The target is a DUF4369 domain-containing protein from Bacteroidaceae.

Target sequence: MTLVLLASCSEKYTIAGSSSQSSLDGKMAYIKLMEDNIYVPIDSCEVIHGQFIMSGVVDTVRFVSLFMDSDNFIPLVLEQGEISVSLANSSVKVTGTPLNEVLYSFLTSRDSLMMLINELPMKESKMYLDGYTQDEIDVELGRESAELNTALDKLETNFILNNSENILGVSWFMELCNSVRARFGYPTTTPQIDEIYGRAPESFRKNPAVEAYMKLVNGGH

Starting minibinder sequence: MTEDEERFGEAVFRELREARRRGGGRIGDFTFFQIVSSHAAAFSGNSDPPRDLVDEAYRLFMAMEPDSDDSEEIEEVVTALARIIRAVAEAAR

A model of the two together, with the target as the first chain:
């Protein structure tokens, strides 16, 4: 029986990255894993001529971050295969492996919606300067804001629930929780987090990270 | 004012201050209301804060200099923001 040998002994990752940022040359690139609210480095390499390469063993699939500095902190899935990372001035692409393709398809769509949402304050200023009344601004931007935020909420909710049986679902759910915790300054939930938690399968809700967060929410009140 | 209401007011204030900073010292009425409404929705499930209370908080906030560290001015705005969450929580019951 050779099935066990193929699954356990040959699984390796290779991360090959390139950057157009010359300021990264000579810095260390780290792969960091979140453990107990602390990022722990688990692999590293030097950036040389805008290139970096790391390889290692995958004993389990992990959601990790590639870190080079505060502006280059990049989520990715540490899984078997050749993971390609491309860093442009304002964009990141991670390709080459199945879960990273799924993750970055989602992140691209999310970033597009976030960009439009983040432009709304500028659009308000321009409408005001162009002589629109406050009522006109409220109607137009209120409609656009509602449409964009509904689309974003749905995109994230669907991504998490459609991936509730792989590492991406729990990992992105925890990113939402951590973002809410950072925004409010203490652990709490939102209607979106409550909806996801209620609709998720039992195994998702029993995940140690998910349980730990929900205990903080309940014990802090 | 409860500790939770005060923490709400402080969280909203931090976000409003950052939005004003990114806007070069300015924040529009629509953007101000959207930020307050987003926090109210997250806190109570009610995204429709009383407009008169939001308008009062906006006036107090904009009377401050963008970079003010005056603790009395800050506390006044935080209190006005906390009143908004109290109002939306009561309306949701």
């Amino acid at each position: 029986m050779t099935l066990v040998l193929l699954a356990s002994c040959s699984e390796k990752y290779t991360i090959a990255g390139s950057s157009s940022q010359s300021s990264l040359d000579g810095k260390m690139a780290y792969i960091k894993l979140m453990e107990d609210n602390i990022y722990v480095p688990i692999d590293s390499c030097e950036v040389i001529h805008g290139q970096f390469i790391m390889s290692g063993v995958v004993d389990t699939v992990r959601f990790v971050s590639l870190f080079m500095d505060s502006d280059n902190f990049i989520p990715l899935v540490l899984e078997q295969g050749e993971i390609s990372v491309s860093l442009a001035n304002s964009s990141v692409k991670v390709t080459g492996t199945p879960l990273n393709e799924v993750l970055y398809s989602f992140l691209t769509s999310r970033d597009s919606l976030m960009m439009l949402i983040n432009e709304l304050p500028m659009k308000e200023s321009k409408m005001y300067l162009d002589g629109y009344t406050q009522d006109e601004i409220d109607v137009e931007l209120g409609r656009e804001s509602a449409e964009l935020n509904t689309a974003l909420d749905k995109l994230e909710t669907n991504f998490i629930l459609n991936n509730s049986e792989n590492i991406l679902g729990v990992s992105w759910f925890m990113e939402l929780c951590n973002s809410v915790r950072a925004r409010f300054g203490y652990p709490t939930t939102t209607p979106q987090i409550d909806e996801i938690y209620g609709r998720a399968p039992e195994s998702f809700r029993k995940n140690p990270a998910v349980e730990a967060y929900m205990k903080l929410v309940n014990g802090g009140h | 004012m409860t500790e939770d209401e005060e923490r709400f007011g402080e969280a909203v204030f931090r976000e409003l201050r950052e939005a004003r900073r990114r806007g070069g010292g300015r924040i529009g009425d629509f953007t101000f209301f959207q930020i307050v409404s987003s926090h109210a929705a997250a806190f109570s499930g009610n995204s429709d804060p009383p407009r008169d209370l939001v308008d009062e908080a906006y006036r107090l906030f904009m009377a401050m200099e963008p970079d003010s560290d005056d603790s009395e001015e800050i506390e006044e705005v935080v209190t006005a923001l906390a009143r908004i969450i109290r109002a939306v929580a009561e309306a949701a019951r």

Every structure and binding outcome described here is a computational prediction, not a measurement.

## Mutant 1: G28->N/S38->E

Binder G28, in a loop, only grazes target E124, while S38 on helix 2 hydrogen-bonds to target R183. The predicted effect of substituting both is strongly negative, so the starting design remains the template, the design on which the next mutant is built.

The mutant cannot be placed reliably on the target. Glutamate may be too long for the serine's site despite the favorable charge nearby, or the loop may need glycine's flexibility.

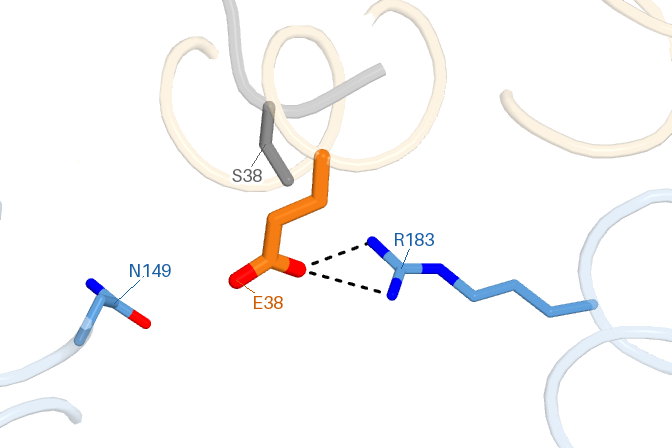
S38->E beside target N149 and R183, with the old side chain in gray, the new one in orange and target residues in blue. Dashes in these pictures mark polar contacts in a single prediction; the discussion ignores those that don't recur across predictions.

## Mutant 2: D29->R

On binder helix 2, D29 makes a backbone hydrogen bond to target E124 and rests against Q134, with its negative charge close to that of target D138. The mutant is predicted to bind better and becomes the template.

R29 keeps both contacts and adds a salt bridge to target D138. Replacing repulsion with attraction is the likely source of the gain.

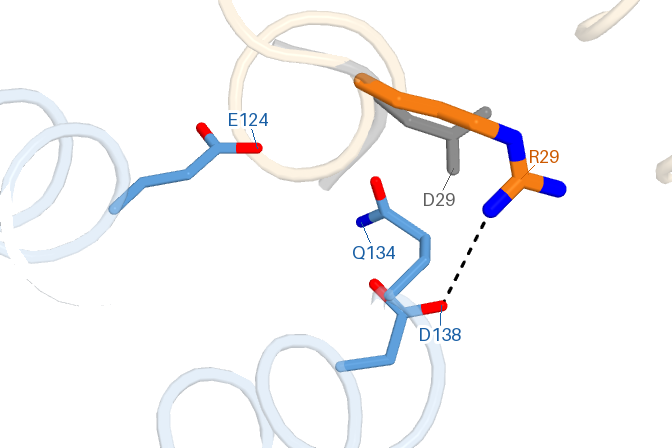
D29->R with target E124, Q134 and D138.

## Mutant 3: F30->L/R51->H

Binder F30 lies against target E124, L141 and G142, and its backbone hydrogen-bonds to E124. R51, on binder helix 3, forms a salt bridge with target D138. This pair of substitutions is predicted to make binding far worse and is not kept.

No dependable bound structure emerges. Leucine offers less surface than the aromatic ring, and histidine is shorter than arginine and mostly uncharged, so either could be responsible.

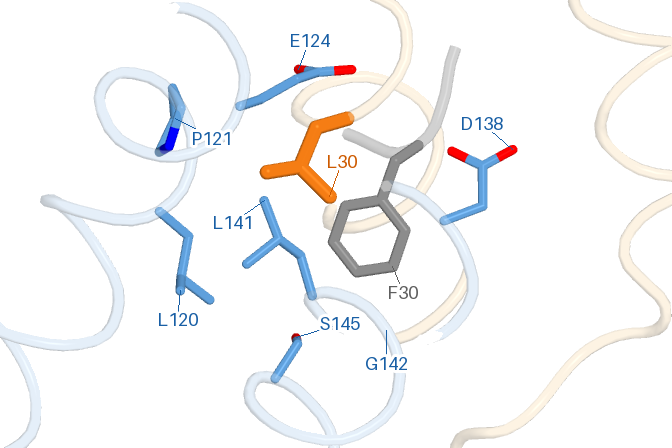
F30->L among target residues including E124, L141 and G142.

## Mutant 4: F30->Q/I35->V/A42->G/F43->L

All four positions lie on binder helix 2. F30 covers the target patch around L141, A42 sits against target F184, and I35 and F43 brush target R183 and Y186, respectively. The predicted effect is strongly negative, and the template stands.

The binding arrangement is too uncertain to show new contacts. Each substitution removes nonpolar surface, and glycine may also destabilize the helix, but their shares of the loss cannot be separated.

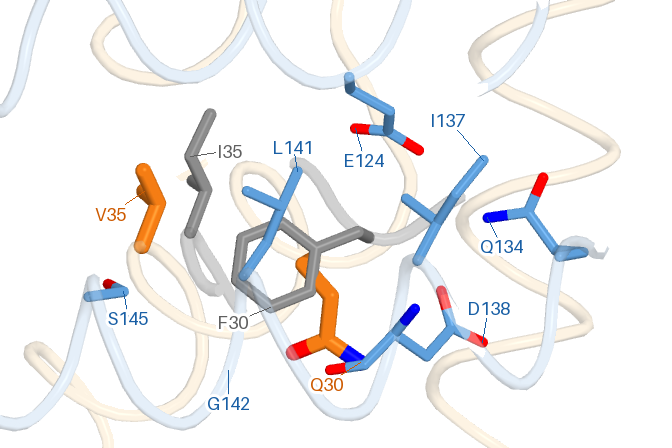
F30->Q/I35->V with target residues including E124, I137, L141 and G142.

## Mutant 5: E18->D/R29->Q/H39->Y/F43->R

Binder E18, on helix 1, has no consistent target partner, while R29 contacts target E124, Q134 and D138. In this template, H39 hydrogen-bonds to target R183 and lies against R183 and F184, and binder F43 skims target Y186. Predicted to bind better, the mutant takes over as the template with all four substitutions.

Q29 retains the contacts with target E124 and Q134 but gives up the salt bridge, which therefore seems dispensable. Y39 rests on target R183 and F184, R43 just reaches target F184, and D18 remains unengaged. Binder F30 also picks up target I137. Improved packing may explain the gain, though no single substitution can be credited.

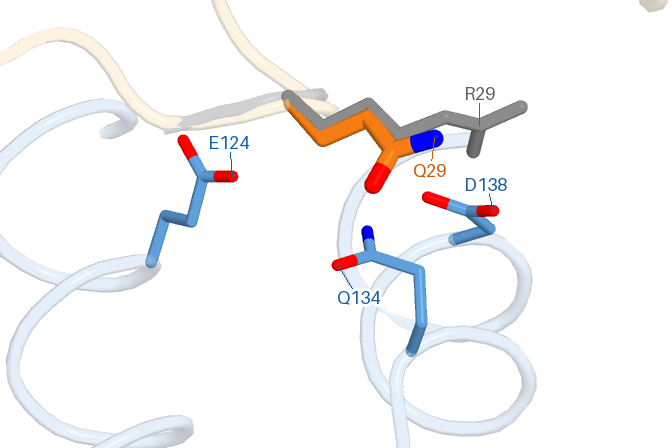
R29->Q with target E124, Q134 and D138.

## Mutant 6: F30->W/Y39->F

Binder F30 now touches target E124, I137, L141 and G142, and binder Y39 leans on target R183 and F184. Predicted binding is essentially unchanged, and the template is retained.

W30 keeps the old contacts and extends to target L120, D138 and S145, while F39 sits much as tyrosine does. Both sites appear to tolerate another aromatic ring, but the wider footprint brings no net benefit in this pairing.

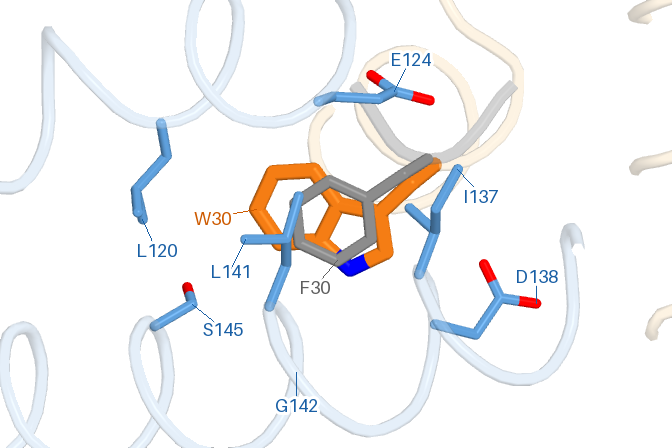
F30->W with target L120, E124, I137, D138, L141, G142 and S145.

## Mutant 7: R7->E/F30->W/Y39->F/N46->T

The same aromatic substitutions return at the target's L141 and F184 patches, with two others. R7 on binder helix 1 lies against target Y186, and the binder's loop residue N46 has no lasting target contact. The combination is predicted to bind far worse and is dropped.

Neither E7 nor T46 engages the target, and W30 misses target I137 and G142. Binder E15 loses its salt bridge to target R183, and binder Q34 its hydrogen bond to target S145. Since the aromatic pair alone is neutral, the added substitutions are implicated. R7->E is the likelier cause because it removes a direct contact.

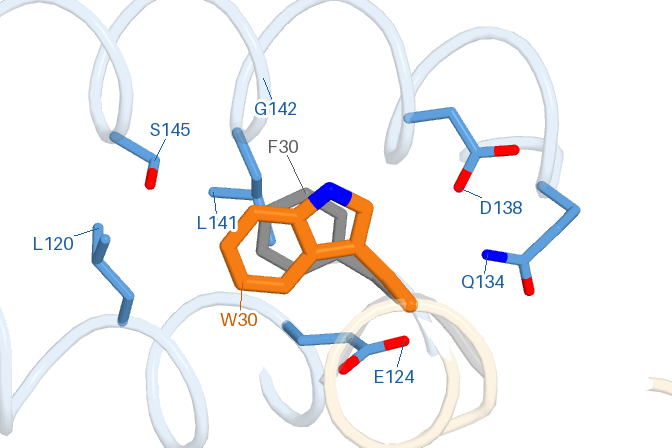
F30->W with target residues including L120, E124, L141 and S145.

## Mutant 8: T31->L

T31, early in binder helix 2, touches target P121 and hydrogen-bonds to target E124 through both backbone and side chain. This single substitution has a large negative predicted effect, leaving the template as it is.

L31 still meets target P121, but both bonds to E124 disappear, as does the one from binder Q29. Binder F30 trades target I137 and G142 for L120. New contacts from binder F8 to target F184 and from binder Q34 to the backbone of target I117 do not compensate. The small, hydroxyl-bearing threonine probably holds the target glutamate against the start of the helix, setting the position of its neighbors.

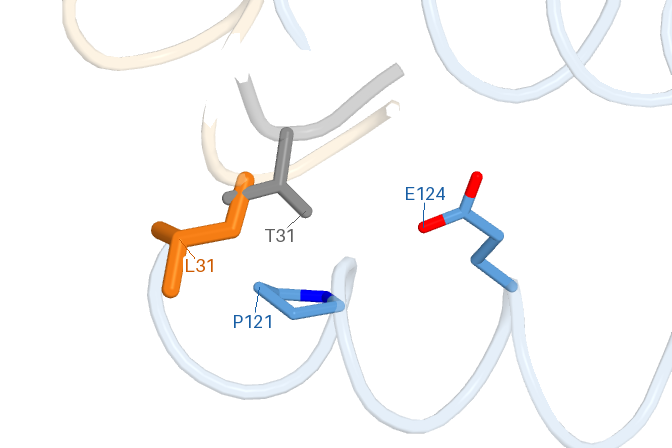
T31->L beside target P121 and E124.

## Mutant 9: F8->V/A19->V

On binder helix 1, F8 makes only glancing contact with target F184, and A19 has no regular partner. The predicted effect is positive, and both valines pass into the template.

V8 settles against target F184, and binder D4 gains a hydrogen bond to target Y186. The smaller residue at position 8 may let the helix seat better. V19 makes no steady contact, although an indirect contribution remains possible.

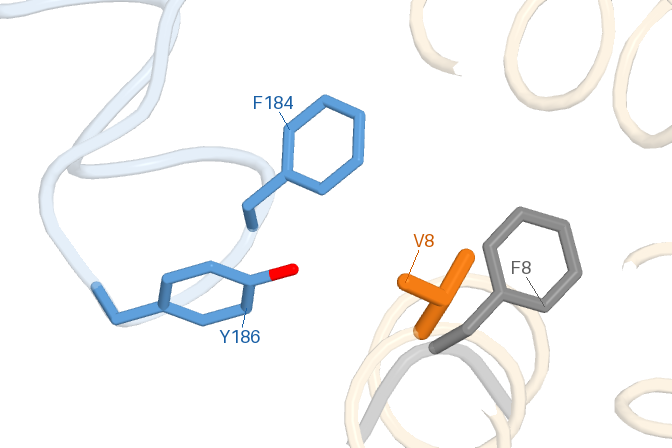
F8->V beside target F184 and Y186.

## Mutant 10: Q29->R/Y39->H

Both substitutions restore earlier residues. Binder Q29 contacts target E124 and Q134, while Y39 rests on target R183 and F184 and, in this template, hydrogen-bonds to the R183 backbone. The mutant is predicted to bind much worse, so Q29 and Y39 stay.

R29 keeps glutamine's contacts without recovering the salt bridge to target D138, and H39 keeps the packing but not the hydrogen bond. Binder helix 1 also loses the links from D4 to target Y186 and from V8 and R14 to target F184. Arginine's benefit over aspartate in mutant 2 points suspicion toward histidine, but neither substitution is isolated here.

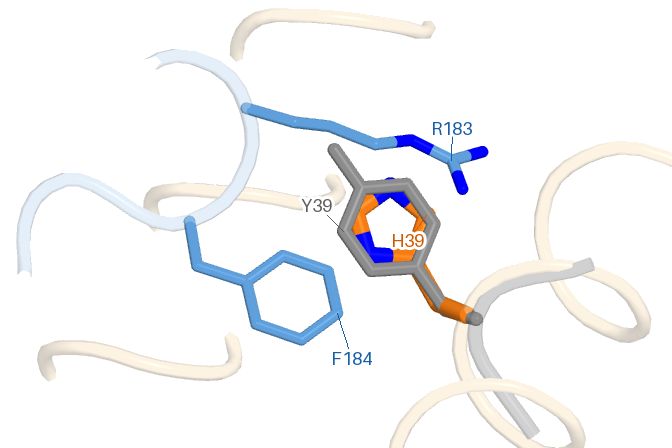
Y39->H beside target R183 and F184.

## Mutant 11: V8->L/F30->W/Y39->F/R43->H

Binder V8 and Y39 both touch target F184, with Y39 also bonded to the target R183 backbone. F30 occupies the target's L141 patch, and binder R43 now hydrogen-bonds to target Y186 and T188. The predicted effect is negative, and none of the four is kept.

L8 reaches target Y186 as well as F184, W30 spreads more widely, and binder V19 meets target P121. However, F39 and H43 lack their predecessors' hydrogen bonds, binder D4 and R7 lose target Y186, and binder R14 loses the target F184 backbone. The extra packing apparently cannot make up for these mostly polar losses.

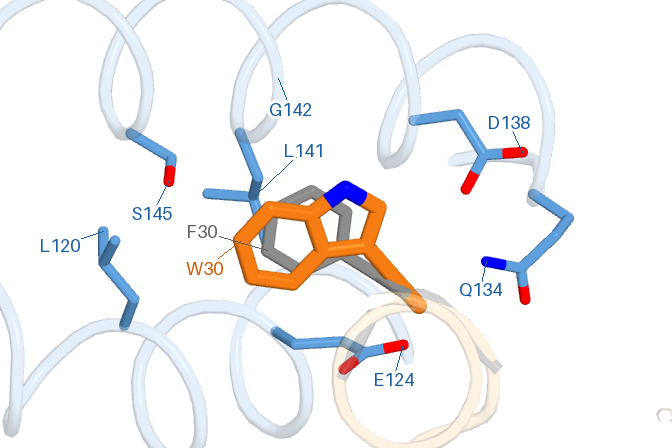
F30->W with target residues including L120, E124, L141 and G142.

## Mutant 12: T31->K/Y39->K

Binder T31 engages target P121 and E124, and binder Y39 engages target R183 and F184. With lysine at both positions, the design is predicted to bind far worse, and the template holds.

There is no trustworthy bound structure to inspect. Lysine could in principle pair with target E124, but probably cannot reproduce threonine's compact geometry. At position 39 it removes a ring and may repel target R183.

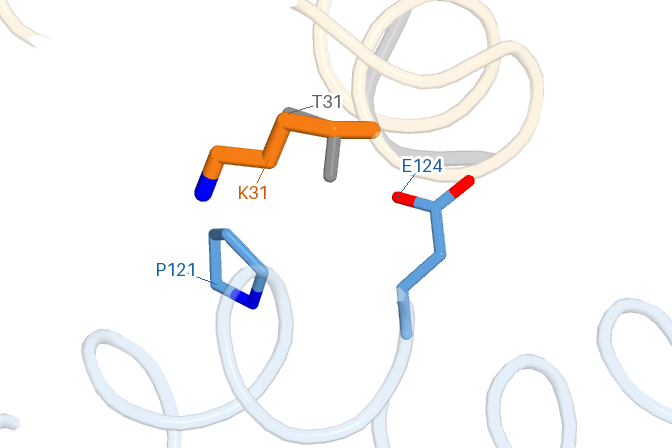
T31->K laid onto the template's pose, with target P121 and E124.

## Mutant 13: R7->P/V8->I

These neighbors on binder helix 1 lie against target Y186 and F184, respectively. The substitutions have a negative predicted effect and are not carried forward.

P7 still touches target Y186, and I8 touches both target rings, but binder D4 and R14 lose their hydrogen bonds. Binder Y39 shifts its bond from the backbone of target R183 to the side chain. Proline may distort the helix, or the larger isoleucine may displace it.

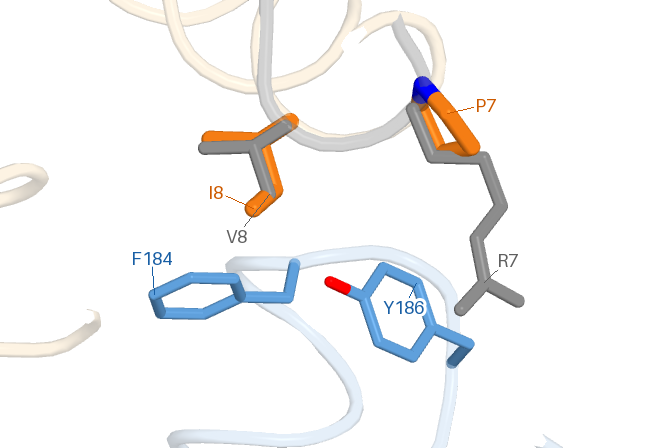
R7->P/V8->I beside target F184 and Y186.

## Mutant 14: F30->N

The ring of binder F30 spans target E124, I137, L141 and G142, and its backbone bonds to E124. The asparagine mutant is predicted to bind worse, so the template keeps F30.

N30 preserves only the backbone bond. Added contacts from binder Q34 to target S145 and from binder Y39 to target R183 do not offset the loss. As a lone substitution, this is the clearest evidence that the ring's nonpolar packing matters.

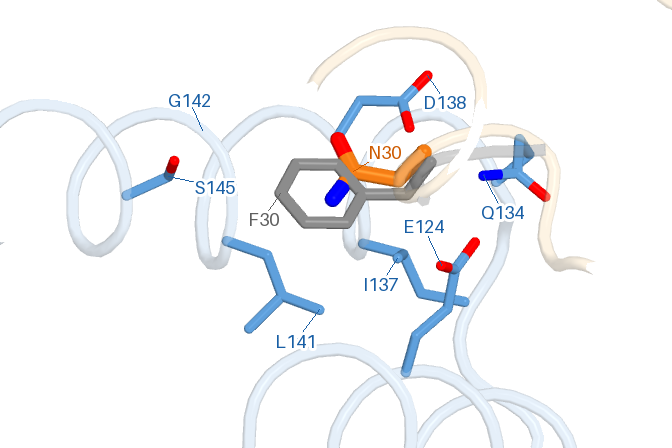
F30->N with target residues including E124, I137, L141 and G142.

## Mutant 15: F30->A/G45->H

Binder F30 covers the target surface around L141, while G45, in a binder loop, lightly brushes target P191. Here the predicted effect is negative, and the template is unchanged.

A30 keeps the backbone bond to target E124 and touches D138 and L141, but not I137 or G142. H45 rests on target P191, and binder V8 and Q34 add some packing. Meanwhile, binder R14 and Y39 lose their bonds to the target backbone, and R43 its bond to target T188. Alanine is probably too small to replace the ring, though histidine may also disturb the loop.

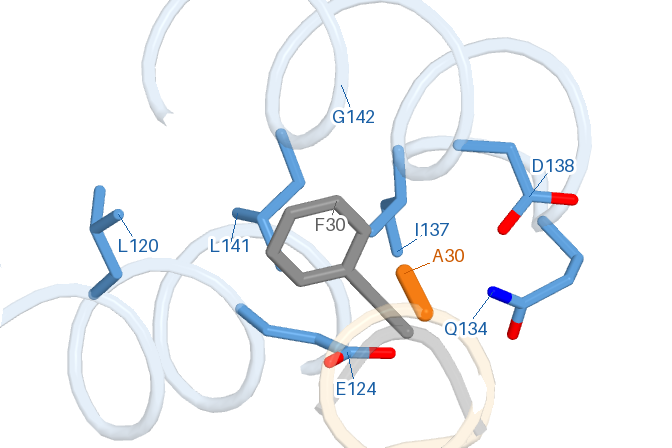
F30->A with target residues including E124, I137, D138 and L141.

## The resulting design

The best design overall is mutant 9, predicted to bind far better than the start and with a confidently modelled interface. It carries F8->V/E18->D/A19->V/D29->Q/H39->Y/F43->R.

Final sequence: MTEDEERVGEAVFRELRDVRRRGGGRIGQFTFFQIVSSYAAARSGNSDPPRDLVDEAYRLFMAMEPDSDDSEEIEEVVTALARIIRAVAEAAR

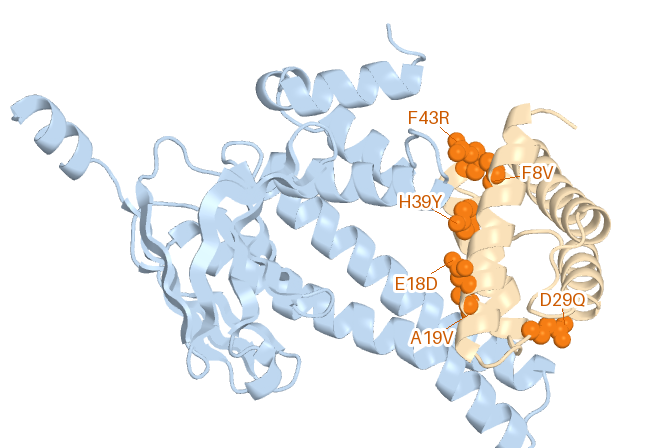
The whole final complex, with the target in pale blue, the binder in pale orange and side chains that differ from the start as orange spheres.

## What the predictions favor

Around target E124, the predictions favor backbone hydrogen bonds from binder positions 29 to 31, with threonine at 31 adding its hydroxyl. Position 30 suits an aromatic ring against target L141 and G142: phenylalanine suffices, and tryptophan shows no advantage in the combinations tried. Near target D138, glutamine or arginine can serve at binder position 29, depending on the surrounding sequence, while binder R51 supplies a salt bridge.

Around target R183, F184 and Y186, the favored design combines compact packing with hydrogen bonds. Small nonpolar binder residues V8, A11 and A42 join Y39 against target F184, whose backbone bonds to binder R14. Binder E15, S38 and Y39 make polar contacts with target R183, and binder D4, R7 and R43 engage target Y186. None of these positions is varied alone, so their individual importance is less certain.

The predictions argue against an acid at binder position 29, a small or polar residue at 30, and a bulky replacement for T31. More tentatively, they disfavor glutamate or proline at 7, glutamate at 38, histidine or lysine at 39, and extra packing that comes at the cost of existing hydrogen bonds.